Designing a nanobody against a fungal chromo domain protein

The target was a chromo (chromatin organization modifier) domain-containing protein from Hirsutella rhossiliensis, and the binder was a nanobody of 125 residues.

Target sequence, possibly one domain of the protein: MQGEKLWAIEAILDSKRTKQKGFQYHILWRGFDLEQATWEPLQNVVNAHIAIRDFEKHSKNKPRPTKQEVQNARLQAQQDVEESEAME

Starting nanobody: QVQLVESGGGLVQTGGSLRLSCAASGRILSTFPFGWFRQAPGKEREFVSSIRWSDGITFYANSVKGRFTISRDNAKNTVYLQMNSLKAEDTAVYYCAASRLVPAPPGSVEEVDYWGQGTQVTVSS

Predicted structure:
Amino acid sequence: MQGEKLWAIEAILDSKRTKQKGFQYHILWRGFDLEQATWEPLQNVVNAHIAIRDFEKHSKNKPRPTKQEVQNARLQAQQDVEESEAME
Amino acid sequence: QVQLVESGGGLVQTGGSLRLSCAASGRILSTFPFGWFRQAPGKEREFVSSIRWSDGITFYANSVKGRFTISRDNAKNTVYLQMNSLKAEDTAVYYCAASRLVPAPPGSVEEVDYWGQGTQVTVSS
Repeated sequence: MQGEKLWAIEAILDSKRTKQKGFQYHILWRGFDLEQATWEPLQNVVNAHIAIRDFEKHSKNKPRPTKQEVQNARLQAQQDVEESEAME
Repeated sequence: QVQLVESGGGLVQTGGSLRLSCAASGRILSTFPFGWFRQAPGKEREFVSSIRWSDGITFYANSVKGRFTISRDNAKNTVYLQMNSLKAEDTAVYYCAASRLVPAPPGSVEEVDYWGQGTQVTVSS
């Protein structure tokens, strides 16, 4: 998958689902310490395919997003890009 | 288009403080990360700090954590860098930066879409 924006994700450290915020990944950002890792909504990281695959391979007891959550996240991510381009 | 204008640089003694401002003009997406990079003579431009406009989450280079504080004023479209406990190694031209990379902090120069003109900070002993 070439042509996607370059994401500065070093690794996905964890995942969770909460009633308030839904599905999230705990993200270690490239070049930043573990103390600066953040919990991100799926739409912010839905295109981090390699990091997601690696996390799922090594974290079998952690929640994974549903197909609907992934679809909703991709739609939201596309809206964010379109809004950004419209402000050019 | 976004234009970024820095101010607040100057000469200060070791241990002193300065506050840099970056005024942004144009329409700003709430998802744009804004930040500061710096370039010392003979060195590559390096990340200092950033703030994500949408949620205010901040990031700092290890060399400035605990001494520098980034903040924003949404009404003025302005980002601030409060620099305390300044050291000689902080001497550099400081550049305001903004990126359209919505979720990621701008950790490297290649991720920056808009640069300001730079403001000189000189820390003397």

Numbering runs sequentially along each chain, without an antibody scheme. The target's site included strand residues W29, T38 and E40, a loop carrying F32, D33 and Q36, and an acidic helix leading to M87 and E88. The nanobody's CDR2 and framework met the strands and loop, CDR1 met the helix's end, and CDR3 reached both regions. All structures and outcomes here were predicted by computer, not measured.

Each trial altered the best nanobody so far, called the template.

1. Changing L29->S, L101->N, P103->F and G107->I left predicted binding about the same. The small serine kept the target's M87 but lost E83 and S84, and F103 kept the target's N44 but lost W7. Meanwhile I107 settled against the target's R30 and F32, so gains and losses may have cancelled. The starting design remained the template.

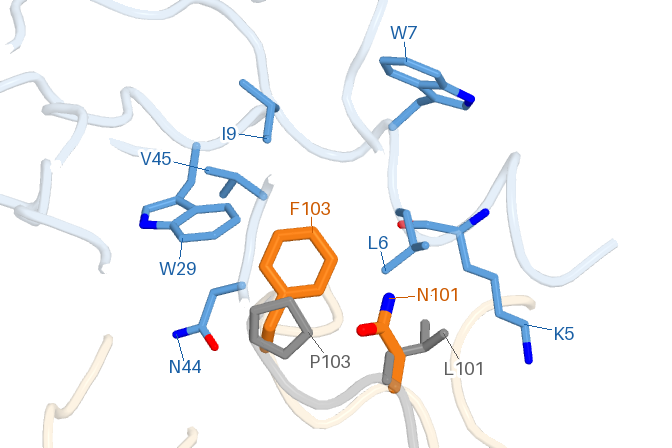
P103->F and L101->N near target K5, W7, W29 and N44, with old side chains gray, new ones orange and target residues blue. In every panel, a dashed line is a polar contact in that particular model; the text follows the consensus of the predictions, so the two can differ.

2. With T58->Y, F59->L and R100->H, predicted affinity was far lower. In the template, F59 lay against the target's W29, F32, Q36 and T38, while R100 formed a salt bridge to target E88. The variant could not be placed reliably, so blaming the lost ring or charge is an inference.

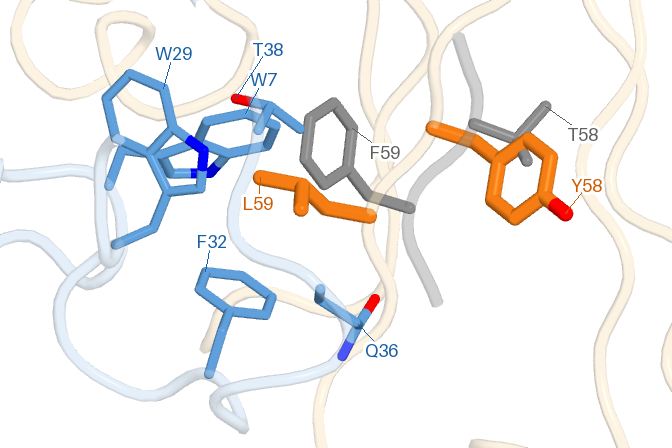
F59->L and T58->Y beside target W29, F32, Q36 and T38.

3. The pair L29->V and P105->V made predicted binding weaker. The shorter V29 reached the target's M87 but not E83 or S84, while V105 kept proline's contacts with target W29 and F32. The same loss at position 29 had been tolerated in trial 1, so proline's rigid ring may have been what was missed.

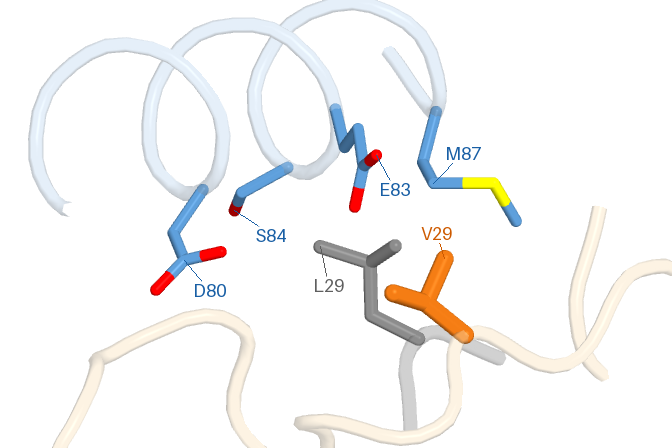
L29->V alongside target E83, S84 and M87.

4. After L29->T and F59->Y, computed binding went down sharply. No dependable arrangement of the complex emerged. Tyrosine adds only a hydroxyl, but that polar group may have fitted poorly near the target's W29 and F32. The threonine's share could not be separated out.

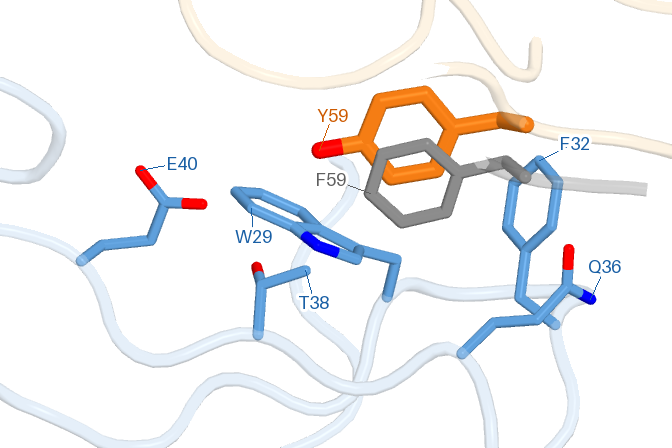
F59->Y among target W29, F32, Q36 and T38.

5. Combining I57->Q, F59->E, R100->Y and G107->V greatly decreased predicted affinity. The variant's position was uncertain. The nanobody's I57 and F59 had both covered target T38, and making them polar while removing a positive charge plausibly suited this aromatic, acidic site badly.

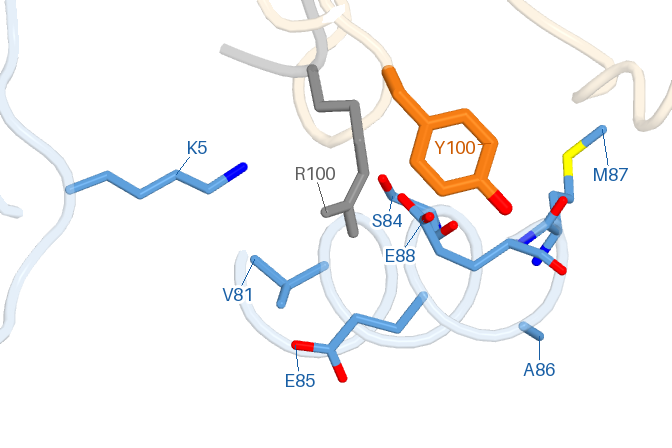
R100->Y near target S84, E85 and E88, with the variant overlaid on the template's pose.

6. The changes L29->S and A104->S made little difference to computed binding. S29 only grazed the target's M87, and S104 rested on target W29 as alanine had. Leucine's contacts with the helix therefore looked dispensable, although neither change was kept.

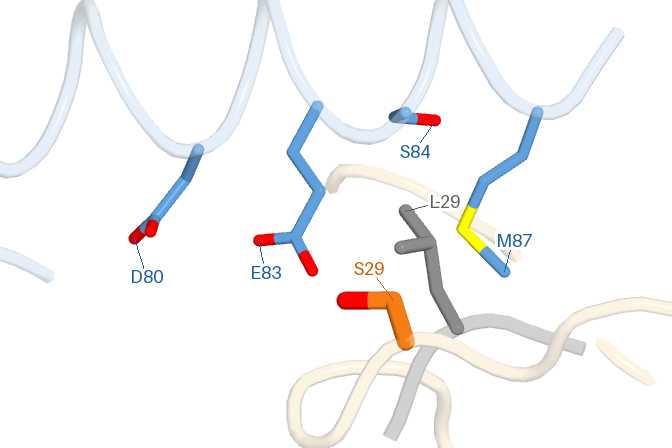
L29->S facing target E83, S84 and M87.

7. When F32->S, T58->H, F59->N and P105->E were made together, predicted binding was much weaker. The nanobody's own F32 had no stable partner, but F59 and P105 had both leaned on the target's W29 and F32. Polar replacements probably matched those rings poorly, though there was no trustworthy structure to confirm it.

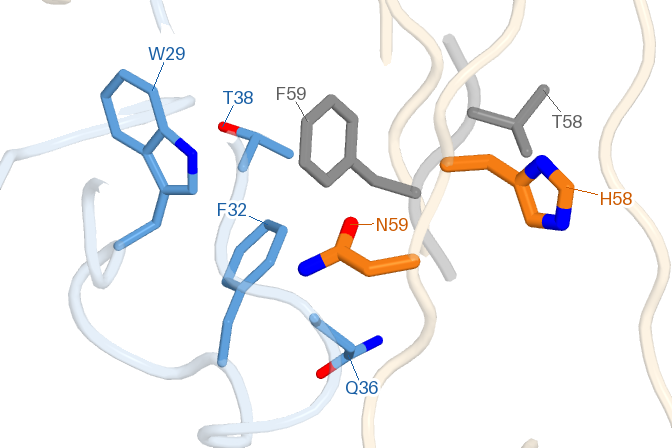
F59->N and T58->H next to target W29, F32, Q36 and T38.

8. Two leucine substitutions, I57->L and F59->L, gave far lower predicted affinity. Both side chains stayed hydrophobic, yet no convincing fit was found. This suggested that the surface around target T38 needed a particular shape, perhaps a flat ring, as well as a greasy partner.

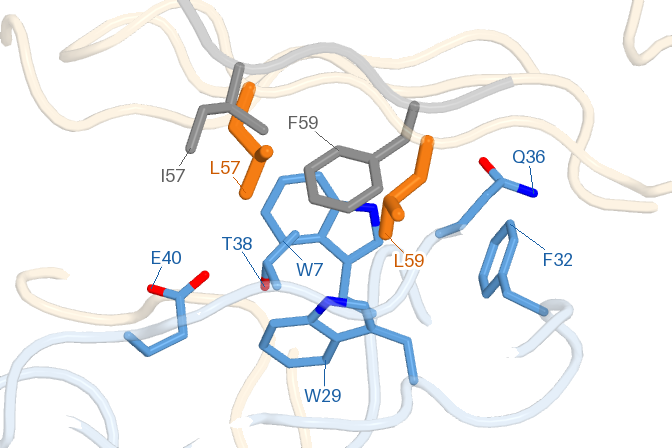
F59->L and I57->L by target W29, F32, T38 and E40.

9. Together, T58->S, R100->H and P103->L were expected to hurt binding. Histidine, shorter than arginine and mostly uncharged, lost the target's S84 and the salt bridge to E88, a plausible cost. L103 traded target W7 for W29 while keeping N44. The nanobody also shifted, bringing its R27 against target E88 and its L29 away from target E83.

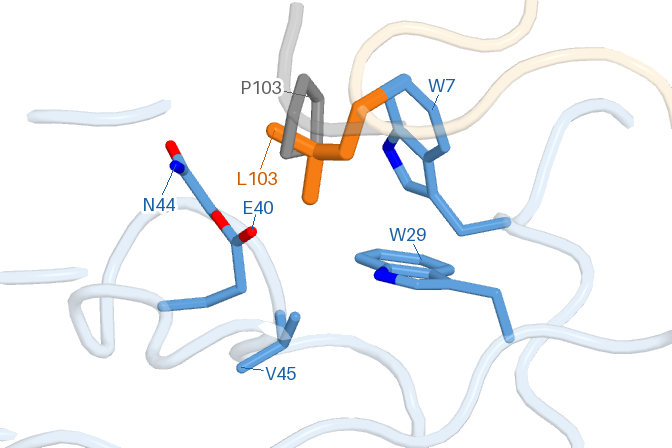
P103->L near target W7, W29 and N44.

10. Introducing R52->W and L101->W sent computed binding steeply down. R52 had formed a salt bridge with the target's E40, whereas L101 had no lasting contact. Either the missing charge or the added bulk could have been responsible, as the new complex was too uncertain to interpret.

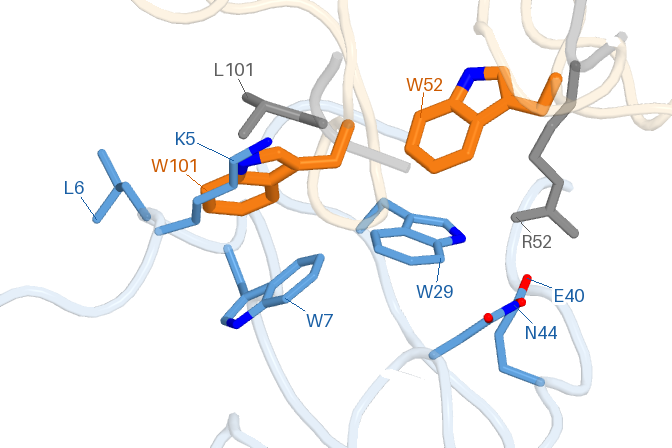
L101->W and R52->W superimposed on the template's pose, with target K5, W7, W29 and E40.

11. With R52->V, R100->W, L101->W and G107->F, predicted affinity decreased greatly. These changes removed the arginines that paired with the target's E40 and E88, and the nanobody found no well-defined position. Extra aromatic surface apparently could not stand in for matched charges.

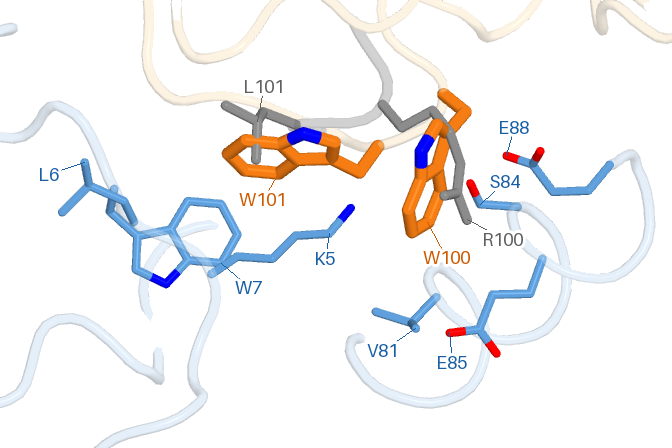
R100->W and L101->W overlaid on the template's pose, near target K5, W7, S84 and E88.

12. The set F59->I, R100->N and P105->I left predicted binding far weaker. New contacts could not be assigned with confidence. Branched isoleucines replaced two rings that had met the target's W29 and F32, and asparagine offered target E88 no charge, so both shape and electrostatics may have suffered.

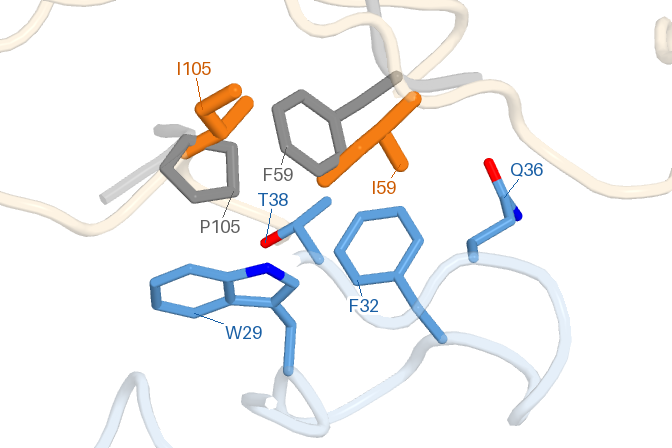
F59->I and P105->I around target W29, F32, Q36 and T38.

13. After I28->K, L29->S, R100->K and P103->F, predicted affinity was essentially unchanged. K100 preserved the salt bridge to target E88 and made a backbone hydrogen bond with target S84. As the nanobody shifted, its P106 met target W29 and F32, while its P105 left that F32 and its R27 left target M87. Lysine seemed a workable substitute for arginine, but the template stayed as it was.

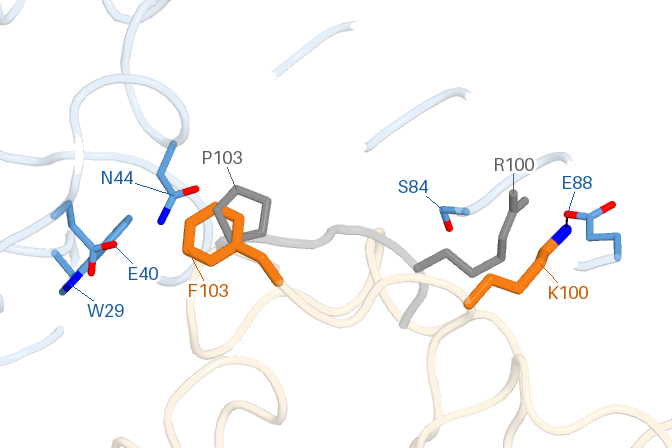
R100->K and P103->F with target N44, S84 and E88, the old binder overlaid on the new pose.

14. Making L101->N and P106->G strengthened predicted binding, and this variant became the template. The contacts did little to explain it: N101 merely brushed the target's K5, and position 106 had no persistent partner before or after. A more polar, flexible CDR3 may have settled more easily, but neither change was tested alone.

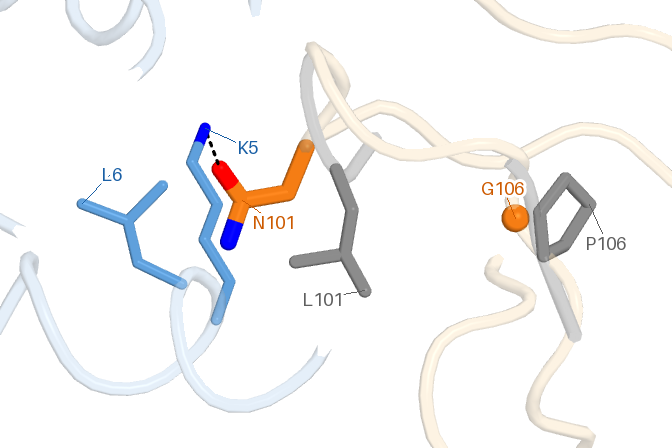
L101->N and P106->G with target K5 and L6.

15. With P33->L, R100->K and E111->S, computed binding went up, and all three were carried forward. K100 retained the target's S84 and the bridge to E88, S111 gave up glutamate's contact with target W7, and L33 made no steady contact. Elsewhere, the nanobody's R27 gained a salt bridge to target E83, and its T31 met target D80. Shedding a negative charge may have suited so acidic a partner.

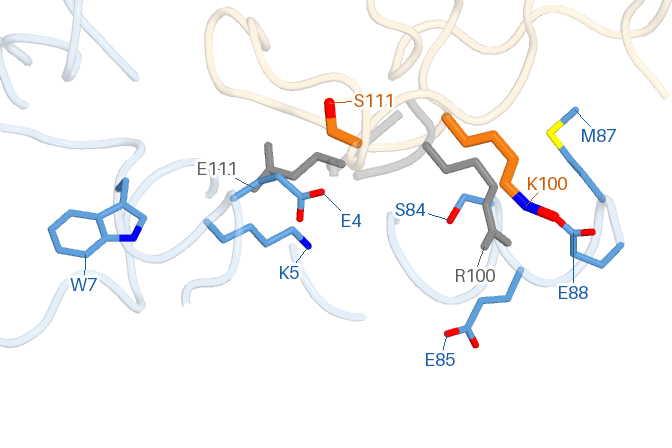
R100->K and E111->S near target K5, W7, S84 and E88.

16. The combination F59->I, K100->Y, P103->Q and S111->N was expected to hurt binding badly. I59 touched the target's F32 and Q36 but lost T38, and Y100 replaced the salt bridge to target E88 with a hydrogen bond. Q103 only skimmed target N44 and its neighbors, and the links from R27 to target E83 and from N101 to target D80 disappeared. N111's new contact with target K5 evidently did not compensate.

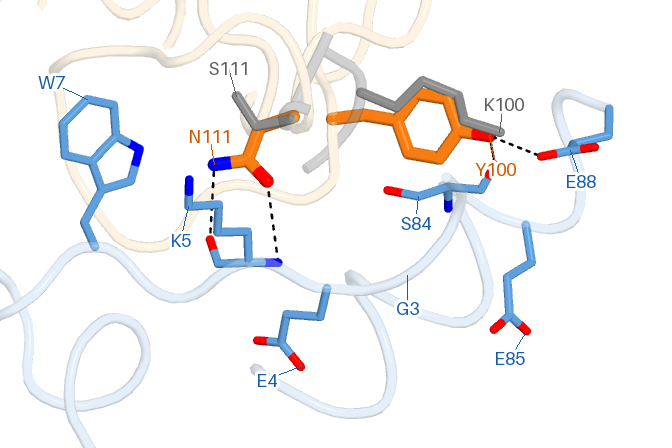
K100->Y and S111->N beside target K5, W7, S84 and E88.

17. Following L29->S, S54->N, N101->Y and A104->P, predicted affinity was lower. Y101 spread across the target's D80 and V81, P104 stayed on target W29, and N54 had no regular partner. However, S29 lost target E83 and S84, and R27's bridge to that glutamate broke, so a looser hold on the helix may have outweighed tyrosine's reach.

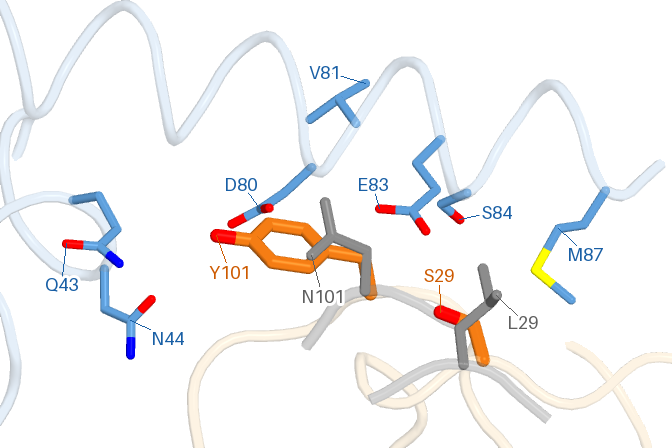
N101->Y and L29->S along target D80, V81, E83, S84 and M87.

18. The changes R27->I, P103->K, A104->S and S108->N increased predicted affinity, giving a new template. K103 kept the target's N44 and added a salt bridge to D80, while I27 kept target M87 but gave up the bridge to E83. S104 remained on target W29, and N108 had no firm contact. The nanobody shifted: its T31 gained target S84, its L29 left target E83, and its L29 and F32 both left target M87. The new charge pair was a plausible cause of the gain, though it was never isolated.

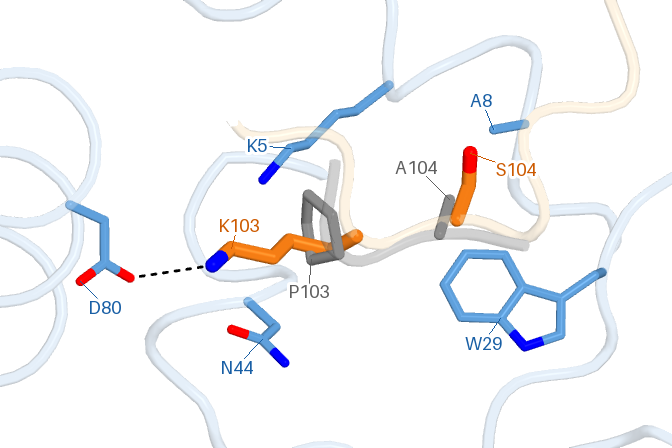
P103->K and A104->S near target W29, N44 and D80.

19. With G26->K, F32->N, T58->I and N108->S, computed binding went down. K26 only brushed the target's M87 and E88, forming no salt bridge, and I58 stayed at the edge of target Q36. N32 gained target M87, but the nanobody's T31 lost target S84. These small differences did not clearly explain the decline.

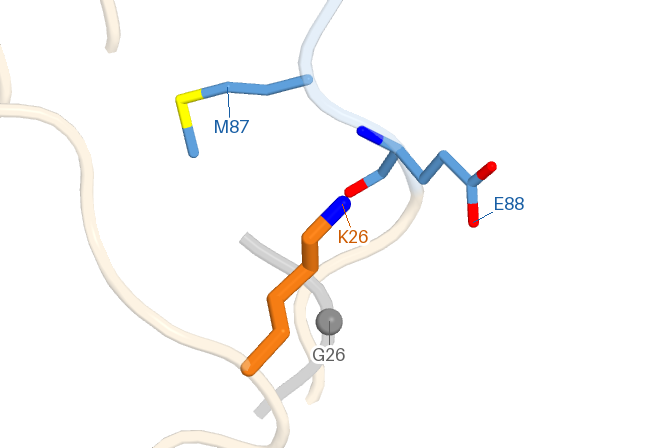
G26->K by target M87 and E88, with the old binder superimposed on the new pose.

The best design came from trial 18, and its predicted binding was far stronger than the starting nanobody's. It carried R27->I, P33->L, R100->K, L101->N, P103->K, A104->S, P106->G, S108->N and E111->S, and its interface was modelled with confidence.

Final nanobody: QVQLVESGGGLVQTGGSLRLSCAASGIILSTFLFGWFRQAPGKEREFVSSIRWSDGITFYANSVKGRFTISRDNAKNTVYLQMNSLKAEDTAVYYCAASKNVKSPGGNVESVDYWGQGTQVTVSS

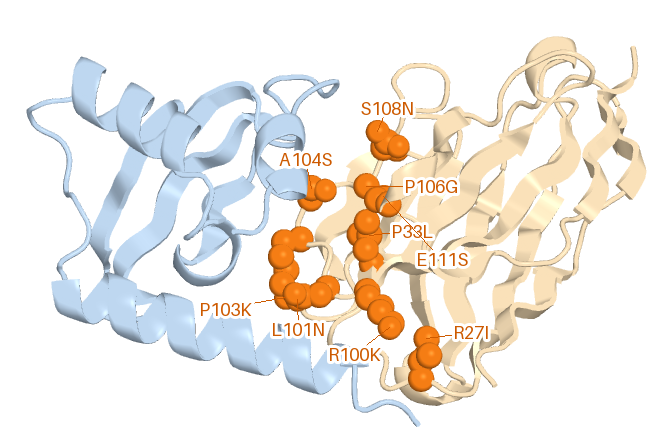
The whole final complex, with the target pale blue, the binder pale orange and side chains that differ from the start as orange spheres.

The predictions favored a binder that covered the target's W29, F32 and T38 with closely fitting, mostly nonpolar side chains. The nanobody's F59 was central, supported by F47, I57 and P105, with a small alanine or serine at 104. Its Y60 added a backbone hydrogen bond to target Q36.

Around that patch, they favored positive charges facing particular acids: R52 at target E40, K65 at target D33 and E35, and K103 at target D80. Arginine or lysine was also preferred at nanobody position 100, although K100 was not among the final design's main contacts. Along the helix and its tail, polar N101 met target D80 and V81, small T31 met target S84, and hydrophobic I27 met target M87.

The clearest thing to avoid was replacing the nanobody's F59 or R52, since every variant that did so had far weaker predicted binding. Replacing P105, removing the charge at 100 or putting a large aromatic at 101 also always accompanied lower predicted affinity. Because changes came in groups, these preferences rest on recurring patterns and do not prove the effect of any single residue.